Designing a minibinder for a DUF1330 domain protein

Our target is a DUF1330 domain-containing protein from a Rhodospirillaceae bacterium. The site spans short pieces of strand and helix, their neighbouring loops, and a proline-rich stretch near the start of the chain.

The target sequence, which may be one domain of the protein, is: MAVPSPPAAPVTRATRFGVMALSLPLLRWTSVGGSARKFRYGSPAEGHCMPAYLVTSVEVFDLPTFKAEYSSRGSAAVAQYGGRFLVEGGKPEPIEGDWLPKRMAIVEFESAKAARRFYDSPEYREARRHRRDIADFNMILVEPPDG

We start from this helical, 75-residue minibinder: NKLERKYKRMFKRLYKLLKKYSKSSGPYSPFFYEMYKNLKKLGKKYKFGKLNKKQQKKALKELRKIRDQFNSFFD

Backbone model:
Amino acid sequence: MAVPSPPAAPVTRATRFGVMALSLPLLRWTSVGGSARKFRYGSPAEGHCMPAYLVTSVEVFDLPTFKAEYSSRGSAAVAQYGGRFLVEGGKPEPIEGDWLPKRMAIVEFESAKAARRFYDSPEYREARRHRRDIADFNMILVEPPDG
Amino acid sequence: NKLERKYKRMFKRLYKLLKKYSKSSGPYSPFFYEMYKNLKKLGKKYKFGKLNKKQQKKALKELRKIRDQFNSFFD
């Protein structure tokens, strides 16, 4: 519940409605039917940024320590840097192919730059120390293509 | 080497945990002790630094079964 905390990250010039990245499908407040992800790339000062997603698969060796030492620190850092969990600790169901990750997380950020700032932040570096020997993380950054 | 490194990291962590929990979980300690015994047998079967790739995959698969049993007590 850190909603009212001052942002530690640099100011994004998101709309006055908030700093949450999830407003992208509704960025066209005046537009109808144009909610498809249009070519809104660039800084907030010039237009809209496309969201970016940190997609993580995790294999947890030591679940009690992971819950006690990492989970809250990781979630707090995500929130502090403007991330929103679309999936948190989900247990994926294999649909096709050989990929069988154990746990997944998908975090949306307002931009790739914001996601990288989160990852490299002092707060997340601290969280990363607490997971180093108790879990195996594989994390990728995914953005919509530029038009 | 990535598989062998993961096997070693997971094994060492689980060994420490099962040793601890087998002594200090009240009525659940015998369950952790059985897992601890199974982990020790696994380590004798698949010794660090002596595994080809096929053995590394098998060792990791068996280790994951014990890890999943352990973690299930906390889910």

Every structure and binding outcome here is a computer prediction, and none comes from an experiment. Each variant is built on the best design so far and compared with it. Mutations are always in the binder.

We begin in the first helix with p.Lys6Pro. The lysine forms salt bridges with the target's Glu59 and Asp136 and rests against its Phe61. Once proline is introduced, the binder is predicted to become weaker. Pro6 only grazes Asp136, and the binder's Arg67 loses its hydrogen bond to the backbone of target Val60. Proline probably lacks the reach, and it also tends to disturb helices.

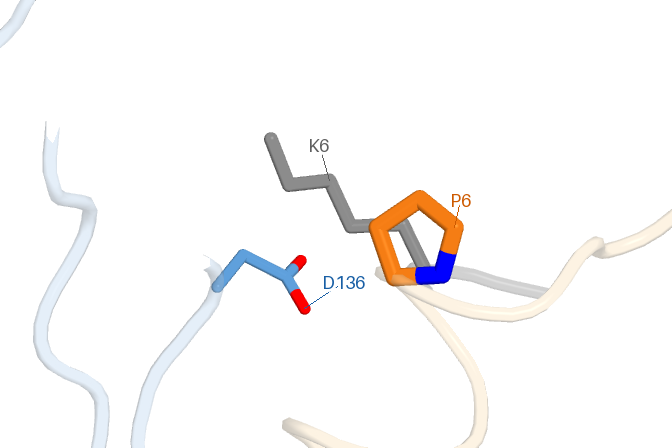
The p.Lys6Pro site by target Asp136, with the old binder laid onto the new pose, the old side chain gray, the new one orange and the target blue. In every panel, a dashed line is a polar contact in that particular model; only those that persist from model to model count as bonds in the text.

A turn along the helix, p.Met10Lys replaces a methionine lying against the target's Glu59 and Phe61. This is probably a worse binder. Lys10 keeps Phe61 and pairs with target Asp136, but the binder shifts and its Lys6 loses the salt bridge to Glu59. A new charge pair apparently cannot replace methionine's nonpolar fit.

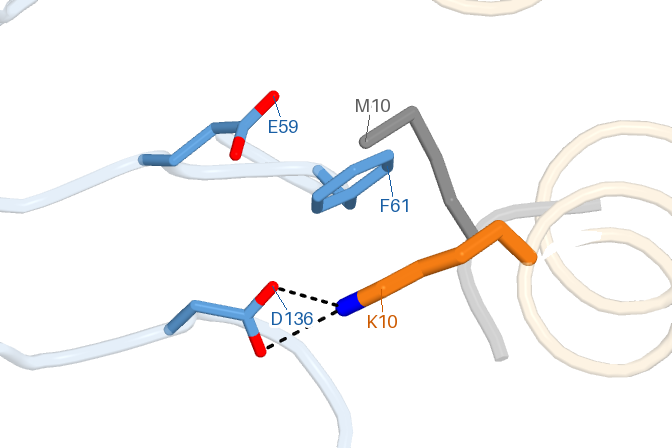
The p.Met10Lys site with target Glu59, Phe61 and Asp136.

In the third helix, p.Asp68Lys changes an aspartate that only brushes the target's Lys102. The model expects binding to fall sharply. The new lysine finds no lasting partner, and the binder moves, losing hydrogen bonds to the backbone of target Val60 and Ala135. The acid may have been balancing the positive charges crowded here.

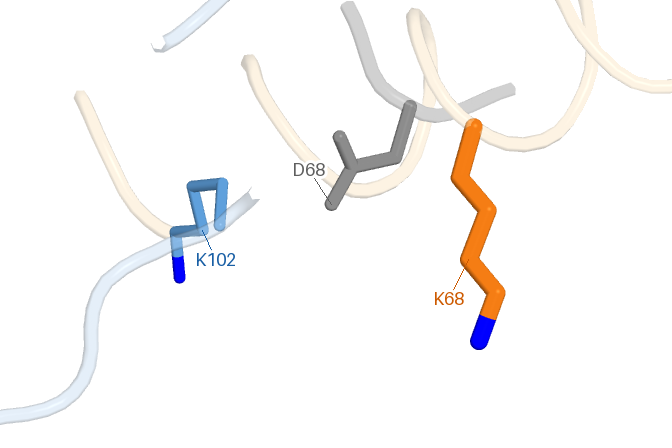
The p.Asp68Lys site with target Lys102.

Next, p.Phe70Thr removes a ring that sits against the target's Pro64. With threonine in place, the modelled binder is neither tighter nor weaker. Thr70 makes no consistent contact, so the ring's packing on Pro64 seems dispensable by itself.

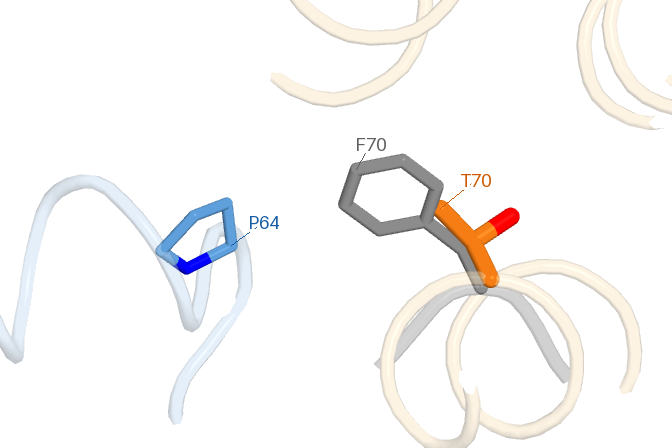
The p.Phe70Thr site with target Pro64.

Now p.Lys6Pro is paired with p.Arg13Lys. Lys6 reaches the target's Glu59, Phe61 and Asp136, while Arg13 lies against its Ile134 and pairs with Asp62. The prediction is a much worse binder. Pro6 loses hold of the target, yet Lys13 keeps the arginine's contacts, so the contacts do not explain why this fares worse than proline alone.

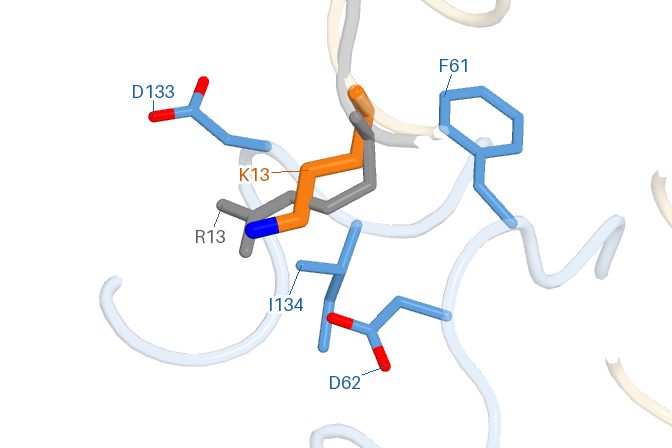
The p.Arg13Lys site with target Phe61, Asp62, Asp133 and Ile134.

Consider p.Lys6Ser with p.Met10Ser, changing two residues that both touch the target's Glu59 and Phe61. The model expects binding to fall. Ser6 has no stable contact, Ser10 retains only Phe61, and the binder's Arg9 loses its hydrogen bonds to the backbone of target Arg132 and Ala135. The serines are probably too short to cover this surface, though we cannot divide the blame.

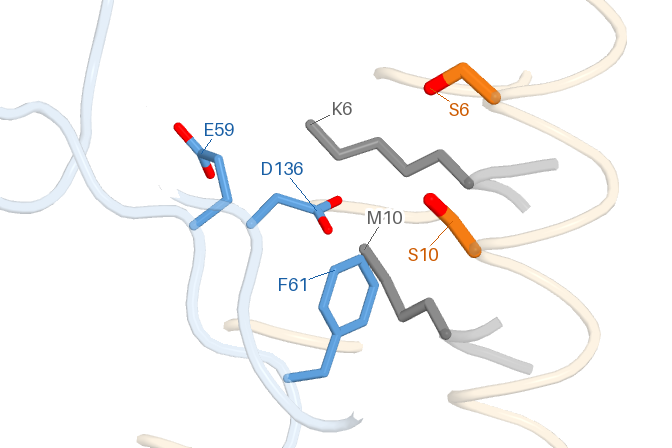
The p.Lys6Ser and p.Met10Ser sites with target Glu59, Phe61 and Asp136.

With p.Arg13Tyr we replace the arginine that touches the target's Ile134 and forms a salt bridge with its Asp62. Once tyrosine is introduced, the binder is predicted to become tighter. Tyr13 keeps both partners, now hydrogen bonding to Asp62, and also packs against target Phe61. A ring with a polar tip seems to suit this mix of nonpolar and acidic surface. This becomes the best design so far.

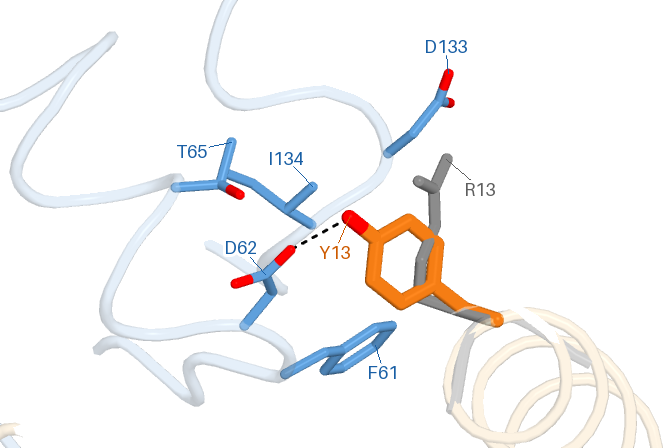
The p.Arg13Tyr site with target Phe61, Asp62, Thr65, Asp133 and Ile134, the old binder laid onto the new pose.

Near the binder's end, p.Phe74Ile alters a residue that covers the target's Leu63 and Pro64 and makes a backbone hydrogen bond with its Lys67. This is probably a worse binder. Ile74 holds only Pro64, the pose moves, and binder Tyr13 loses its bond to target Asp62. A branched side chain may cover this patch less well than a broad ring.

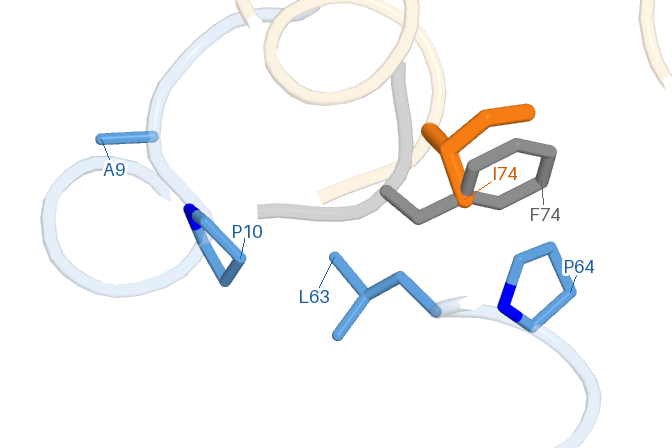
The p.Phe74Ile site with target Ala9, Pro10, Leu63 and Pro64.

Next door, p.Asp75Glu lengthens the acid that pairs with the target's Arg103. The model expects binding to hold. Despite a shift in pose, Glu75 keeps the salt bridge, and it touches target Leu63 as binder Phe74 lets go of it. That looks like an even trade, and we keep the aspartate.

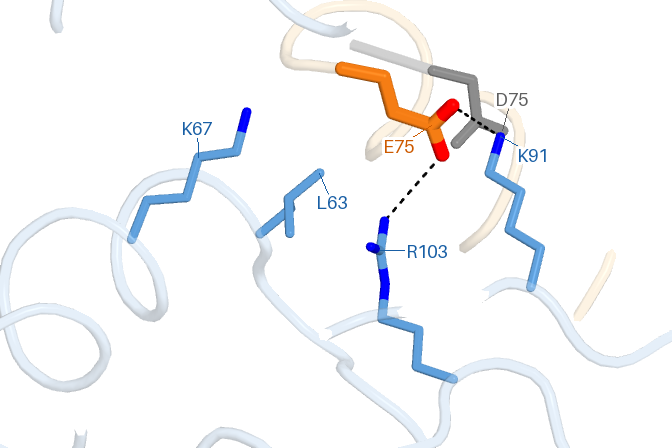
The p.Asp75Glu site with target Leu63, Lys67, Lys91 and Arg103.

Then comes p.Asp68Gln. In the best design so far, this aspartate forms a salt bridge with the target's Lys102. With glutamine introduced, predicted binding becomes far weaker. Gln68 has no regular partner, the binder shifts, and its Arg9 loses the backbone bonds to target Arg132 and Ala135. Since neutral and positive replacements both do badly, the negative charge probably matters.

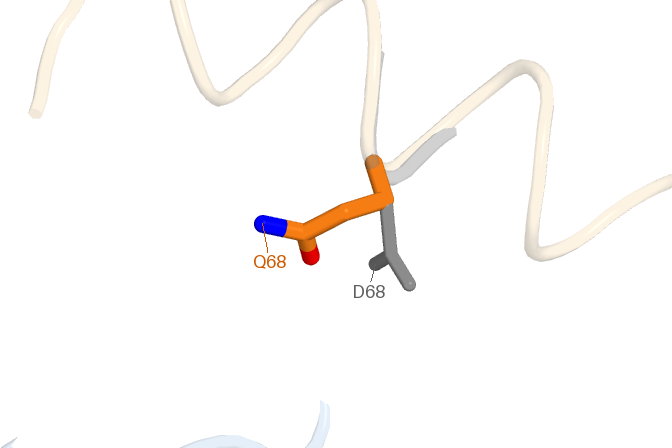
The p.Asp68Gln site, with the old binder laid onto the new pose and no target residue close enough to draw.

Now take p.Lys6Leu with p.Phe70Tyr. The lysine pairs with the target's Glu59 and Asp136, and the phenylalanine rests on its Pro64. This is probably a better binder. Leu6 packs against target Phe61 and Asp136, while Tyr70 keeps Pro64 and adds packing and a hydrogen bond with target Asp62. Binder Asp68 loses its salt bridge, so that particular pairing seems not to be essential. Nonpolar coverage and the new hydroxyl could each help, but neither is tested alone. We carry both forward in the best design so far.

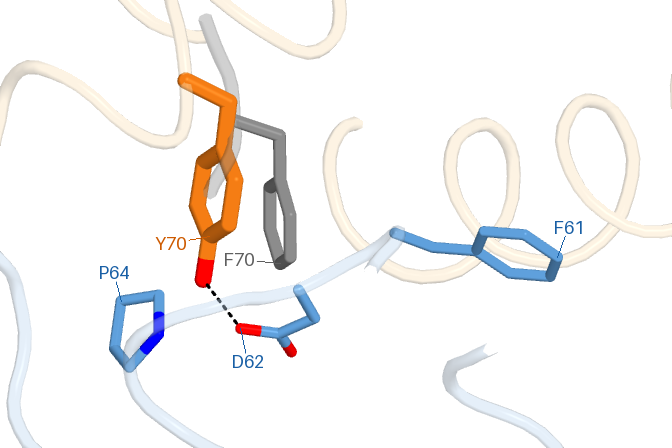
The p.Phe70Tyr site with target Phe61, Asp62 and Pro64.

Another variant combines p.Tyr13Asn and p.Phe73Met. Tyr13 spans the target's Phe61, Asp62 and Ile134, and Phe73 lies against its Pro4. The model expects binding to fall. Asn13 keeps Phe61 and bonds to the backbone of target Asp133 but gives up Asp62 and Ile134, while Met73 scarcely reaches Pro4. Losing either ring could be responsible.

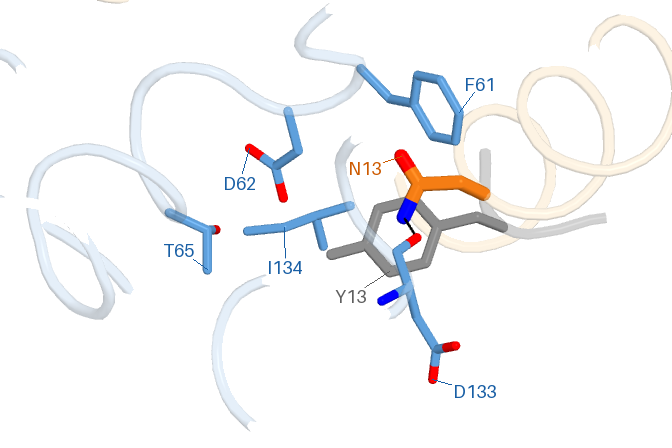
The p.Tyr13Asn site with target Phe61, Asp62, Thr65, Asp133 and Ile134.

We turn to p.Tyr70Leu with p.Phe74Gln. Both rings touch the target's Pro64, with Tyr70 also bonding to its Asp62 and Phe74 reaching its Pro7. Once these are introduced, the modelled binder becomes weaker. Leu70 makes no sustained contact, and Gln74 keeps only Pro64. The lost hydrogen bond and the thinner cover over the prolines may both contribute.

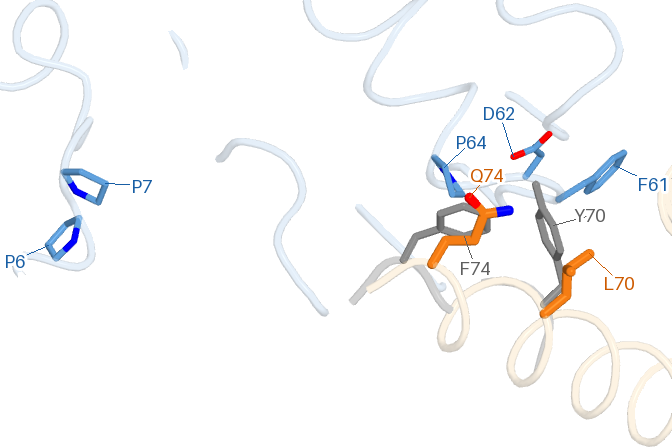
The p.Tyr70Leu and p.Phe74Gln sites with target Pro6, Pro7, Phe61, Asp62 and Pro64.

Back in the first helix, p.Leu14Trp enlarges a residue that just grazes the target's Phe61. The prediction is a much worse binder. Trp14 does pack against target Phe61 and Asp62, but binder Tyr70 loses its hold on Asp62, including the hydrogen bond. The bulky ring probably crowds a spot that is already well occupied.

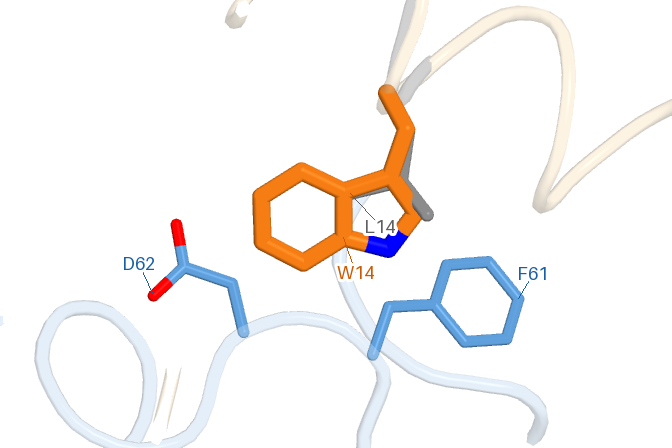
The p.Leu14Trp site with target Phe61 and Asp62.

With p.Leu6Ala and p.Phe73Asn, we change the leucine on the target's Phe61 and Asp136 and the ring on its Pro4. The model expects binding to fall. Ala6 only skims Asp136, and Asn73 has no dependable contact. Either loss could matter, though the result fits the idea that position 6 needs reach.

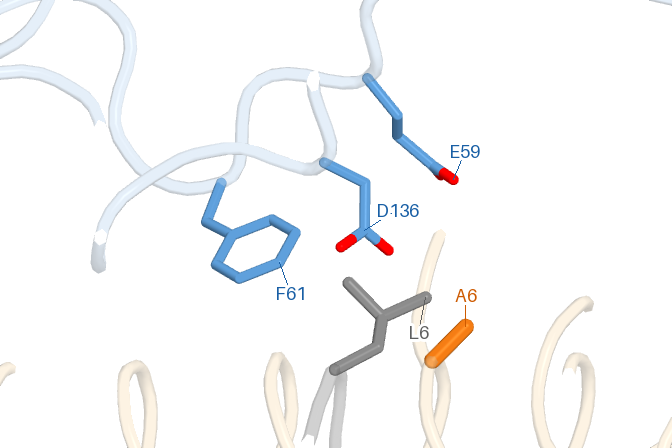
The p.Leu6Ala site with target Glu59, Phe61 and Asp136.

Next, p.Met10Asn revisits the methionine against the target's Glu59 and Phe61. Once asparagine is introduced, the binder is predicted to become far weaker. Asn10 touches Phe61 but no longer Glu59, a modest contact change for so large a drop. Taken with the lysine and serine variants, this suggests a need for both length and nonpolar character.

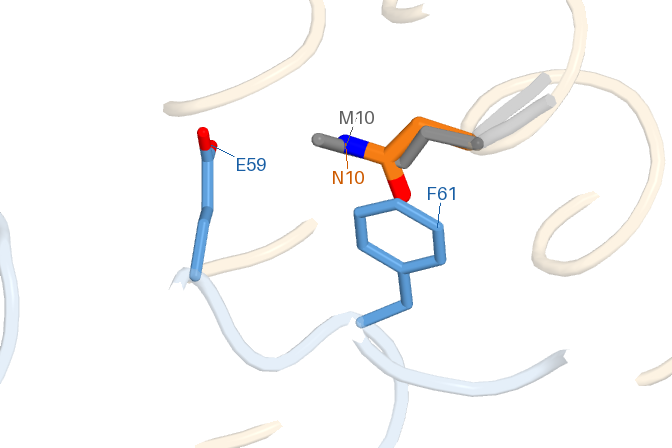
The p.Met10Asn site with target Glu59 and Phe61.

The mutation p.Asn71Ala trims a side chain that rests on the target's Leu63 and hydrogen bonds to its backbone. This is probably a neutral change. Ala71 makes only glancing contact with target Leu63 and Pro64. The bond may be worth little, or alanine's preference for helices may compensate. We keep the asparagine.

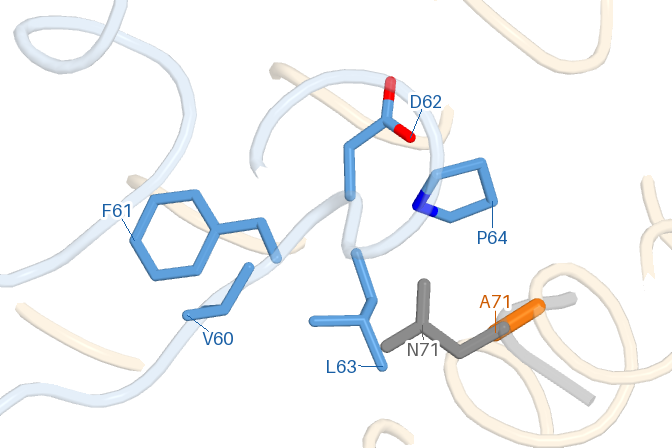
The p.Asn71Ala site with target Val60, Phe61, Asp62, Leu63 and Pro64.

In the second helix, p.Phe32Leu replaces a ring touching the target's Pro7. The model expects binding to hold. Leu32 has no persistent contact, binder Tyr28 leaves target Pro4, and binder Tyr70 loses its bond to target Asp62. These contacts seem expendable here, which cautions against crediting that hydrogen bond alone for the earlier gain. The phenylalanine stays.

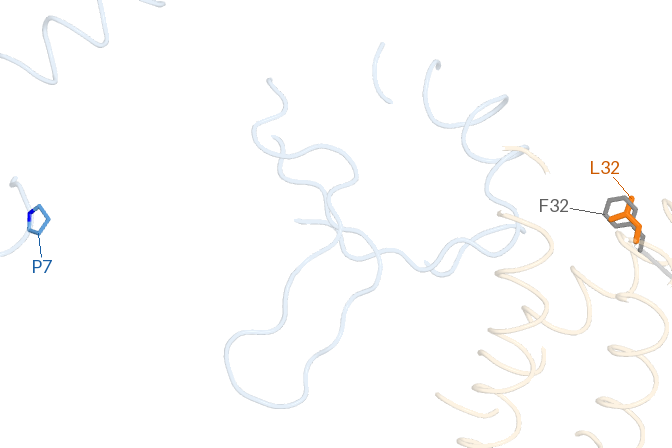
The p.Phe32Leu site with target Pro7.

The best design overall carries p.Lys6Leu, p.Arg13Tyr and p.Phe70Tyr. It is predicted to bind far better than the starting design, with a confidently modelled interface.

Its sequence is: NKLERLYKRMFKYLYKLLKKYSKSSGPYSPFFYEMYKNLKKLGKKYKFGKLNKKQQKKALKELRKIRDQYNSFFD

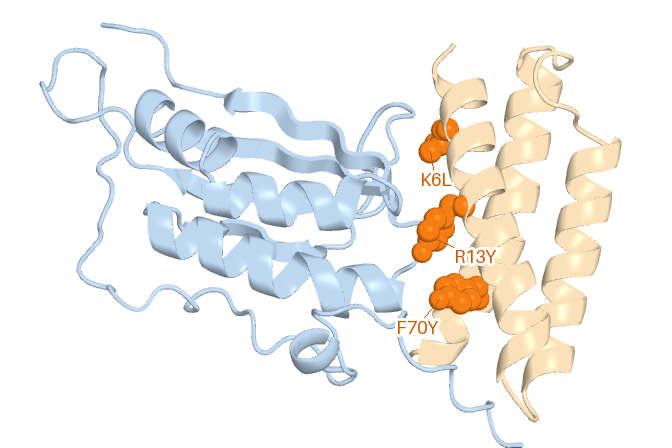
The whole final complex, with the target pale blue, the binder pale orange and the side chains that differ from the start as orange spheres.

So what does this target want? The predictions favor covering its Phe61 with binder Met10, Tyr13 and a sizeable side chain such as leucine at position 6. They favor tyrosine at 13, where a ring can pack while its hydroxyl reaches target Asp62, and phenylalanine at 74 over target Pro64. Tyrosine at 70 also meets Asp62, though its benefit appears only together with Leu6. Binder Asp68 is best kept, probably for its charge near target Lys102.

Around this centre, binder Arg9 bonds to the backbone of target Arg132 and Ala135, and binder Arg64 and Arg67 pair with target Glu59, although none of these arginines is tested by mutation. Binder positions 32, 71 and 75 tolerate the changes tried. The predictions argue against proline or very short side chains at 6, polar or charged residues at 10, removing the acid at 68, and tryptophan at 14, where added contact seems to come at a neighbour's expense.